Designing a minibinder for calmodulin-like protein 3

The target is calmodulin-like protein 3 from Haliotis.

Target sequence: MATSEELKNYEAFFDHADADKSGCLSIQELKKCLKNSGFDDQTILDMFVEFDKDGDRRVTKAEFLGALNKLPPSRLDEAKLRKAFKDIDKDGSGTLDAGEIKKALSSCGTKISDATAQRIIKEVDRDGDGKVNVNEFLALFRSQS

Starting binder sequence: QEEEEEEKIKILKKIMTKNMNILVEKIEKGKYPRKAAKMLFLAIIYYIQSNIKFMKKFIKKYKKFLKEIEEEEEEEEEEEEQ

Predicted complex (target, then binder):
């Protein structure tokens, strides 16, 4: 079940996508918004299984938020984490390395050495390959929550 | 109203930068570097998103985490001395 803050964030995304302010969007427009928010294809499919898949059904804001609210909290948490991973993984490699962590911290006003960045990666890297892929990232938060 | 929100974001980001610097120290020197690294990833996410509610939530969670880890470090130092 989504938190009130999560619903407000997705309401804002709906409103920005609804350029003509009709109060509804096509399923294709909604899928794009959700993909940009870190949802995977299976979760998006599950949300719209009850809607016309040929894409001519328009979805109201209330229906969209209702579909989000039916998702297990883990799916919403994973979407947030995928979005965050994507924002840090600027080259789209699917992995985070020490350089990307160093750059992310620099953008937050925190400067660290290469050695410290490697240490941070080492502390979360389960496989010892010097990188953190998106699945390791998600598994880390699942095991610790 | 917009100016007040921008000022709040600036203040919260300054606090979070200080928190992140401390988390880096805990990763380098502390007993629980893995837990500190997890908090650091969350801090980066919420800082970049610039959401006032998320940043406030992080600061609250950070204070609790730091208190817990410092209490555990103090207990271990006392045991080593005895």
């Amino acid at each position: 079940m989504a938190t009130s803050e999560e619903l407000k964030n997705y309401e804002a995304f709906f409103d920005h996508a609804d350029a003509d302010k009709s109060g509804c969007l096509s399923i294709q427009e909604l899928k794009k918004c959700l993909k940009n928010s870190g949802f995977d294809d299976q979760t998006i499919l599950d949300m719209f299984v009850e809607f016309d898949k040929d894409g001519d059904r328009r979805v109201t804001k209330a229906e969209f938020l209702g579909a989000l609210n039916k998702l297990p909290p883990s799916r919403l948490d994973e979407a947030k984490l995928r979005k965050a991973f994507k924002d840090i993984d600027k080259d789209g490699s699917g992995t985070l390395d020490a350089g990307e962590i160093k750059k992310a911290l620099s953008s937050c006003g925190t400067k660290i050495s290469d050695a410290t960045a490697q240490r941070i990666i080492k502390e979360v890297d389960r496989d010892g390959d010097g990188k953190v892929n998106v699945n390791e990232f998600l598994a880390l938060f699942r095991s610790q929550s | 109203q917009e100016e007040e929100e921008e000022e709040k974001i600036k203040i919260l980001k300054k606090i979070m930068t200080k928190n992140m610097n401390i988390l880096v120290e805990k990763i380098e020197k502390g007993k629980y570097p893995r837990k500190a690294a997890k908090m650091l990833f969350l801090a980066i996410i919420y800082y970049i998103q610039s959401n006032i509610k998320f940043m406030k939530k992080f600061i609250k969670k950070y204070k609790k985490f730091l208190k817990e880890i410092e209490e555990e470090e103090e207990e271990e130092e006392e045991e080593e001395e005895q």

All structures and binding effects described here are computed predictions, not laboratory measurements.

1. What does Asn21Gln, in the binder's first helix, do to binding? Result: Predicted affinity is essentially unchanged. Asn21 hydrogen-bonds to Thr110 in a target loop, whereas the longer glutamine simply rests against it. That bond appears dispensable, and the starting design remains the baseline.

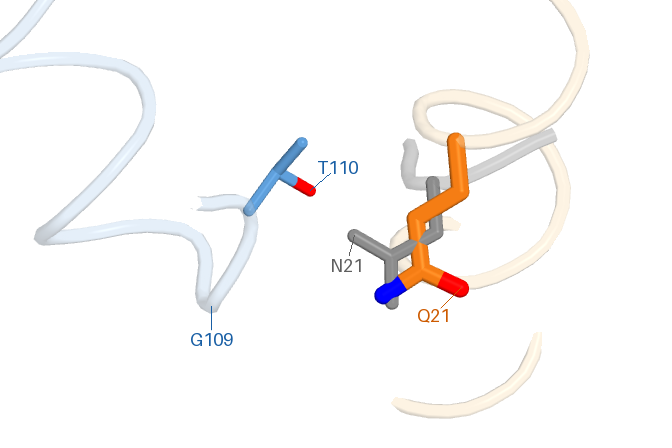
Asn21Gln near target Gly109 and Thr110, with the old side chain gray, the new one orange and target residues blue. The close-ups each come from a single predicted structure, whose polar contacts are dashed; the description keeps to bonds found in a majority of the models.

2. How does the charge reversal Lys53Asp, in the binder's third helix, fare? Result: The variant is expected to bind about as well as the baseline and is not kept. Lys53 lies against target Glu5, close to the like-charged target Lys8. Aspartate has no lasting target contact, so a contact and a possible repulsion disappear together.

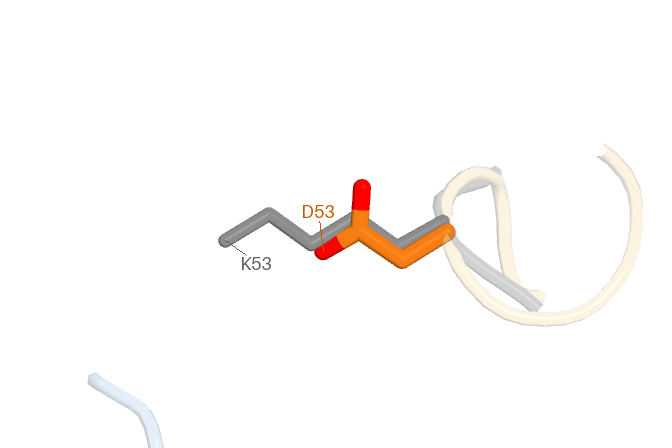
Lys53Asp, with the old binder overlaid on the new pose and no target residue near enough to draw.

3. What happens when the binder's side chain is shortened by Asn21Ser? Result: Predicted affinity holds steady, and asparagine stays. Serine only grazes target Thr110, again suggesting that the hydrogen bond contributes little.

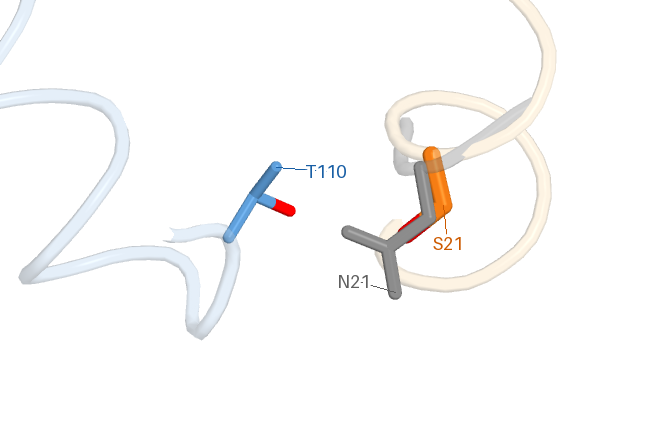
Asn21Ser beside target Thr110.

4. Does Gln82Asn, at the binder's C-terminus, matter? Result: The variant is expected to be neither stronger nor weaker as a binder, so the baseline stands. Neither amide makes steady contact with the target.

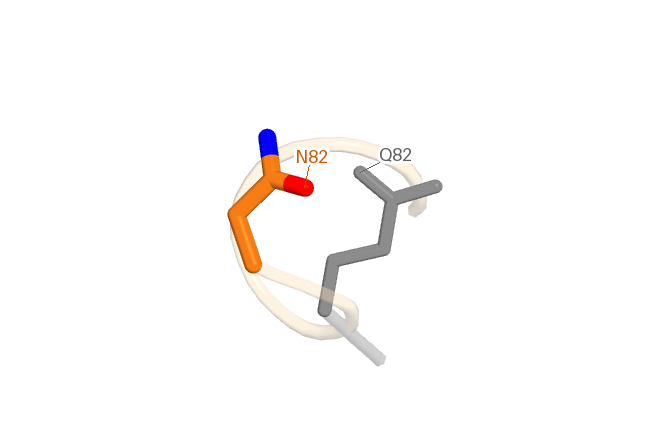
Gln82Asn, with no target residue close enough to show.

5. What follows from Leu40Arg in the binder's second helix? Result: Predicted affinity is far lower, and the change is dropped. Leu40 nestles against the target's hydrophobic Leu105 and Ile120. With arginine, the complex cannot be modelled reliably, so its contacts are unknown. Burying a charge among these nonpolar side chains is the likely difficulty.

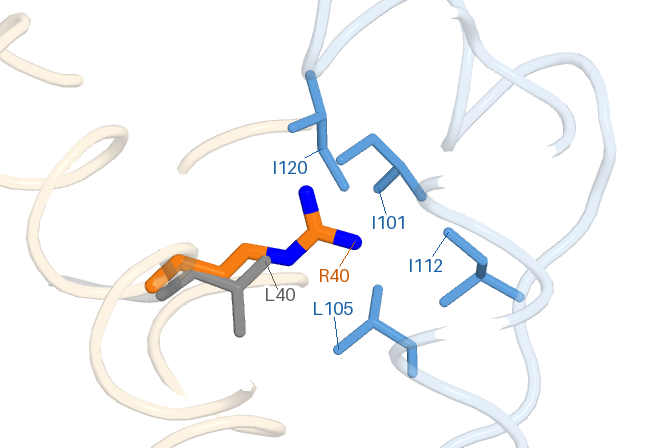
Leu40Arg, overlaid on the earlier design's pose, with target Ile101, Leu105, Ile112 and Ile120.

6. What is the effect of Ile44Trp, one turn along the same helix? Result: Expected binding is about the same, and isoleucine is retained. Ile44 touches target Leu105 and Cys108, while tryptophan reaches Ile88, Leu96, Ile101, Ala104, Leu105 and Phe137. The binder shifts, gaining contacts that include a salt bridge from its Glu2 to target Lys8, but its Met20, Leu40 and Ile45 lose contact with target Cys108, Leu105 and Ala84, respectively. The gains and losses may cancel.

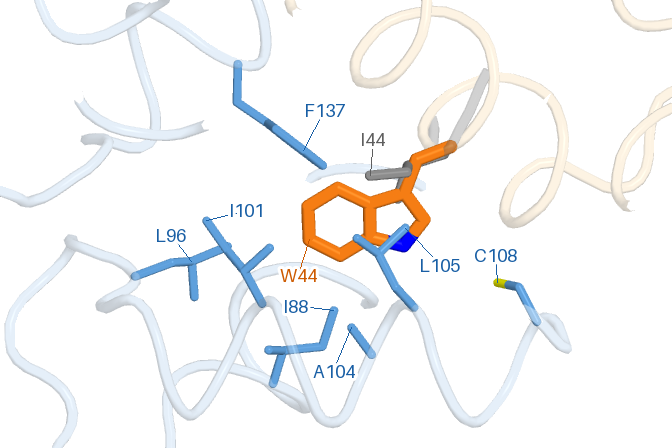
Ile44Trp, with the old binder overlaid on the new pose, among target Ile88, Leu96, Ile101, Ala104, Leu105, Cys108 and Phe137.

7. How does removing a second-helix side chain through Lys38Gly affect the binder? Result: There is no appreciable difference in predicted affinity, and the baseline stays. Lys38 leans on target Leu140 and Phe141, whereas glycine only skims Leu140 and Gln144. Binder Ile45 and Tyr46 pick up contact with target Leu81, which may compensate.

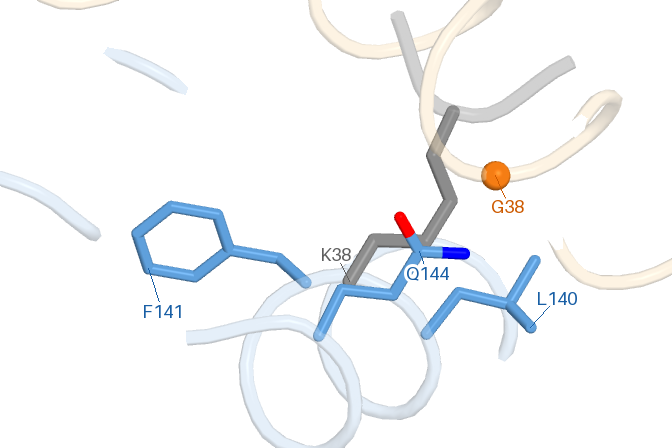
Lys38Gly near target Leu140, Phe141 and Gln144.

8. What does Asn51Gln do in the loop after the binder's second helix? Result: The variant is expected to match the baseline and is set aside. A faint contact with target Asn9 gives way to faint ones with target Glu5 and Lys80, suggesting a peripheral position. Binder Tyr46 and Lys61 now meet target Phe141 and Gln144, while binder Ile45 leaves target Ala84.

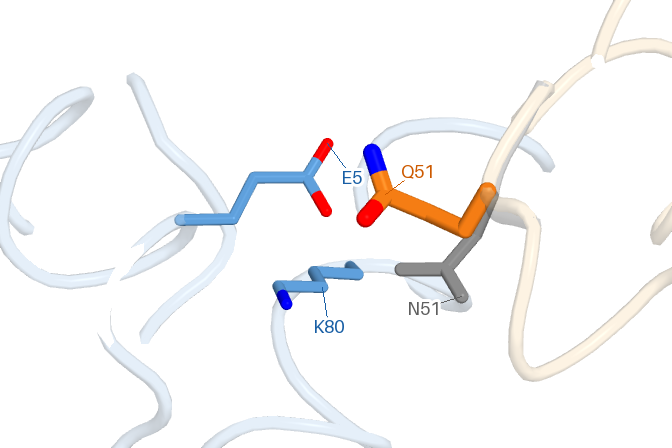
Asn51Gln, with the old binder overlaid on the new pose, near target Glu5 and Lys80.

9. How does Phe41Asp, in the binder's second helix, turn out? Result: This variant is expected to be a weaker binder and is discarded. The ring of Phe41 sits in a hydrophobic pocket formed by target Ile101, Ile120, Val124 and Phe137. Aspartate scarcely reaches these residues, probably leaving the pocket underfilled while placing a charge in oily surroundings. Binder Glu5 also comes near the like-charged target Glu5.

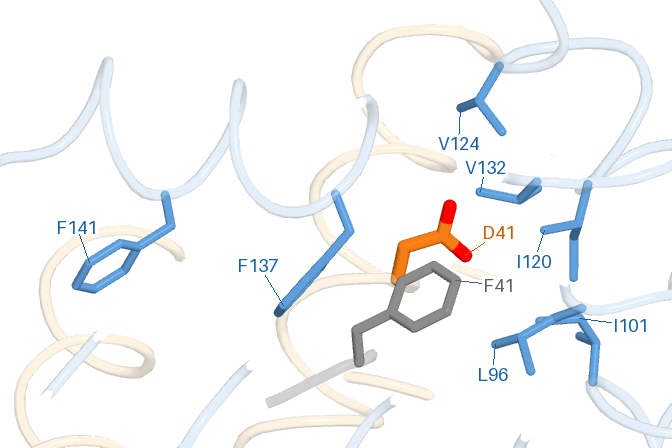
Phe41Asp among target Leu96, Ile101, Ile120, Val124, Val132, Phe137 and Phe141.

10. What comes of a nonpolar side chain in the binder change Lys38Leu? Result: Predicted affinity stays level, and lysine remains. Leucine keeps the contact with target Leu140 and trades Phe141 for Val124. Since glycine is also tolerated, no particular side chain seems necessary here.

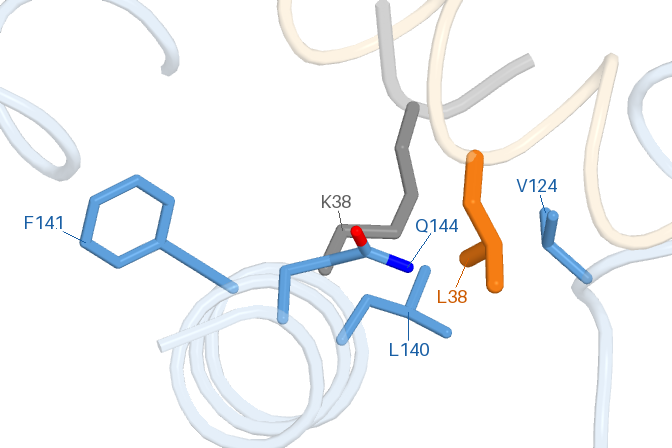
Lys38Leu beside target Val124, Leu140, Phe141 and Gln144.

11. What about removing a binder charge with Lys53Leu? Result: Binding is predicted to be much as before, so the change is not adopted. Leucine no longer places a positive charge near target Lys8, but only brushes target Glu5. As with aspartate, this position seems to have little influence.

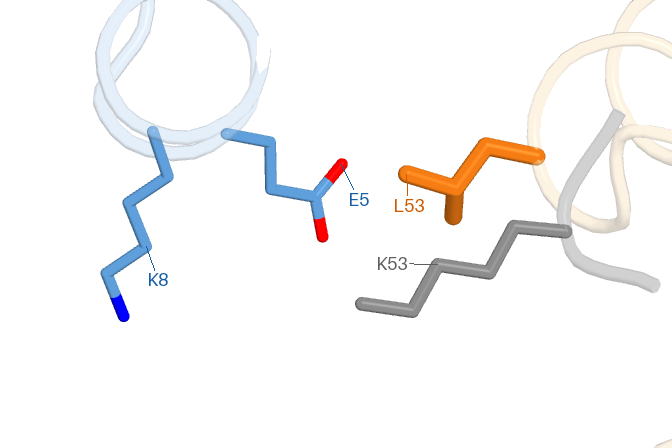
Lys53Leu near target Glu5 and Lys8.

12. What does Ile27Leu, in the binder's first helix, do? Result: The variant is expected to be a stronger binder and becomes the baseline. Ile27 makes a backbone hydrogen bond with target Arg119 and touches Ile120; leucine lies against both residues. Binder Phe41 gains contact with target Leu96 and Val132, although binder Pro33, Leu40 and Ile45 lose contacts and the two chains' Glu5 residues approach each other. Leucine branches farther from the backbone, which may let the binder seat better in the hydrophobic pocket.

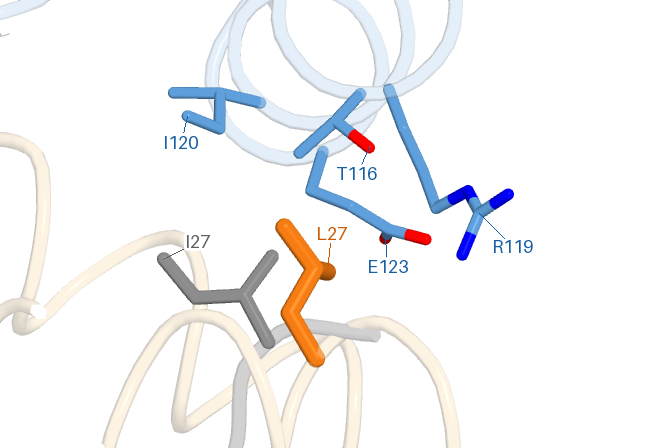
Ile27Leu beside target Thr116, Arg119, Ile120 and Glu123.

13. On the Leu27 baseline, how does the binder change Lys53Arg fare? Result: Predicted affinity is about equal, and lysine is kept. In this baseline, Lys53 forms a salt bridge with target Asp77. Arginine preserves the bridge but also lies near the positive target Lys80, so it offers no evident advantage.

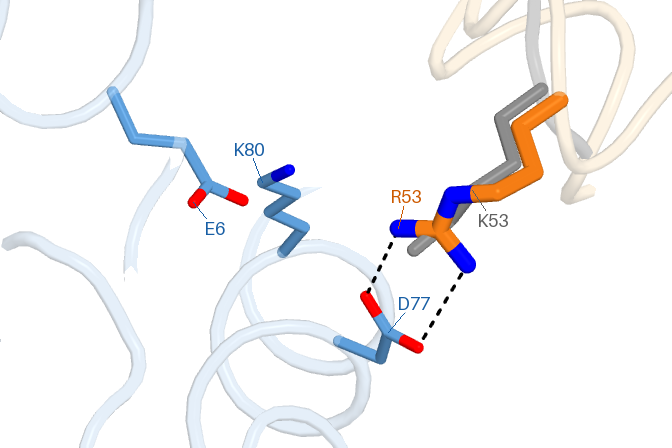
Lys53Arg near target Glu6, Asp77 and Lys80.

14. What is the effect of Glu79Lys, near the end of the binder's third helix? Result: The variant is expected to bind comparably and is not carried forward. Neither side chain stays in touch with the target, which probably explains why the charge reversal goes unnoticed.

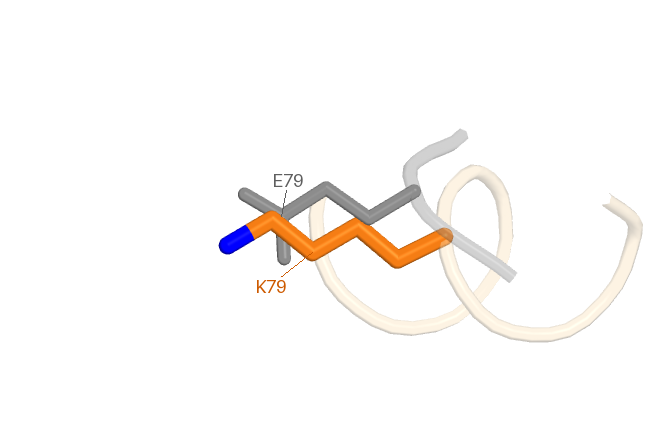
Glu79Lys, with the old binder overlaid on the new pose and no target residue within drawing range.

15. What happens when the binder's amide becomes an acid in Asn21Asp? Result: Predicted affinity is lower, so asparagine stays. The hydrogen bond to target Thr110 survives, but binder Ile45 and Lys61 lose contact with target Phe85 and Gln144. The local contacts do not explain the decline. Because neutral glutamine and serine are tolerated on the earlier baseline, the negative charge is a plausible cause.

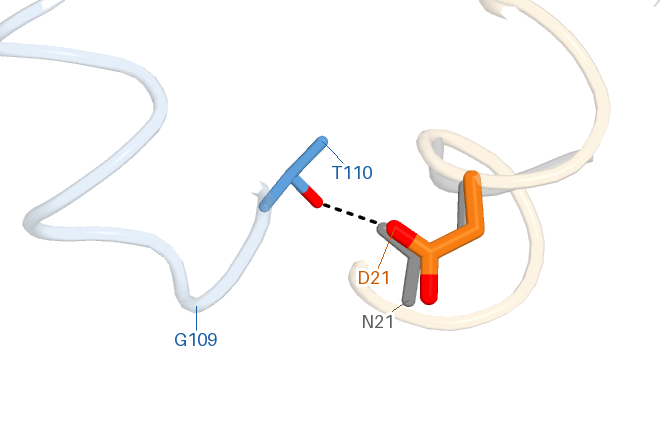
Asn21Asp beside target Gly109 and Thr110.

16. How does Ala37Phe, in the binder's second helix, affect binding? Result: The variant is expected to be a much weaker binder and is rejected. Ala37 sits against target Glu123, whereas phenylalanine meets Ile120. Binder Leu27, Phe41 and Leu42 lose contact with target Arg119, Val132 and Phe137, respectively. The ring probably crowds a tight spot, and new hydrogen bonds from binder Glu28 to target Ser113 do not make up for it.

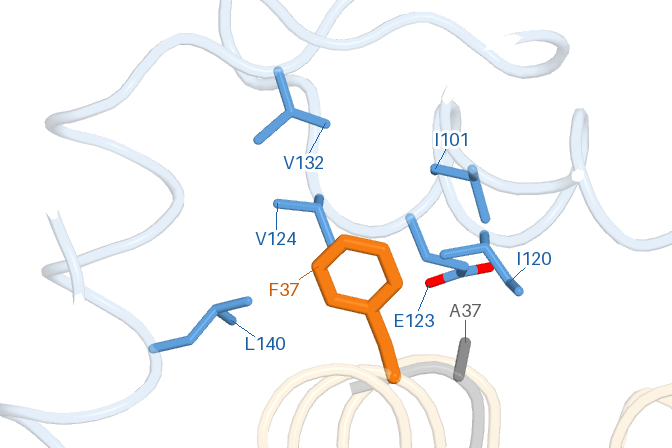
Ala37Phe among target Ile101, Ile120, Glu123, Val124, Val132 and Leu140.

17. What does Gln49Ser, late in the binder's second helix, do? Result: Predicted affinity is higher, and this variant becomes the baseline. Gln49 rests on target Lys80, while serine only lightly touches Ala84. Binder Ile48 now settles against target Ala84, though binder Phe41 loses target Leu96. The smaller side chain may let this end of the helix fit more closely, but the contacts do not establish that.

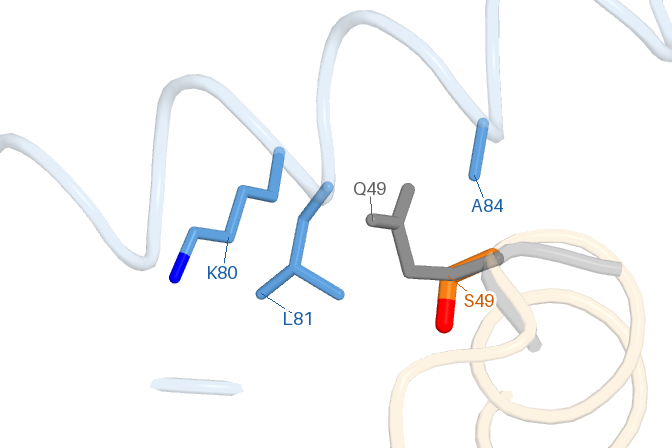
Gln49Ser near target Lys80, Leu81 and Ala84.

The best design overall carries Ile27Leu and Gln49Ser. Its interface is modelled with confidence, and its predicted affinity is far higher than the starting design's.

Final binder sequence: QEEEEEEKIKILKKIMTKNMNILVEKLEKGKYPRKAAKMLFLAIIYYISSNIKFMKKFIKKYKKFLKEIEEEEEEEEEEEEQ

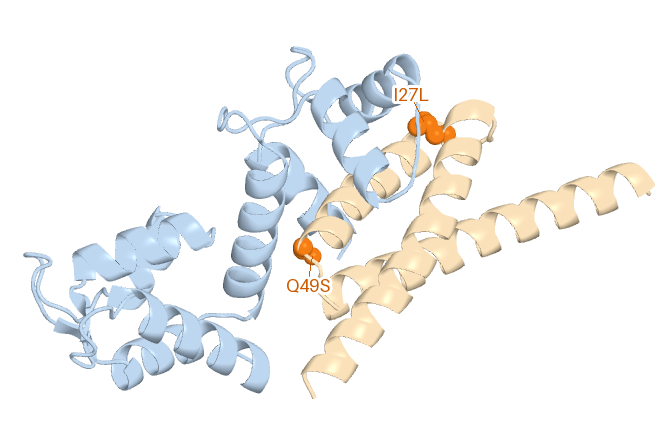
The whole final complex, with the target pale blue, the binder pale orange and the changed side chains, Leu27 and Ser49, as orange spheres.

For this target, the predictions favor a binder whose second helix presents a hydrophobic face. Binder Leu40 covers target Ile120, and binder Phe41 fills the pocket of target Ile101, Ile120, Val124, Val132 and Phe137. Binder Ile44 extends this face and tolerates a larger nonpolar side chain. Binder Leu42, Ile45, Tyr46, Ile48 and Phe54 also contact the target, though they are untested individually.

Around that core, the predictions favor leucine at binder position 27, a small residue such as alanine at 37, serine over glutamine at 49, and a neutral polar residue at 21. Binder positions 38, 51, 53, 79 and 82 accept the substitutions tried without benefit. The changes to avoid, by these predictions, are a charge at 40 or 41, a bulky ring at 37 and an acid at 21.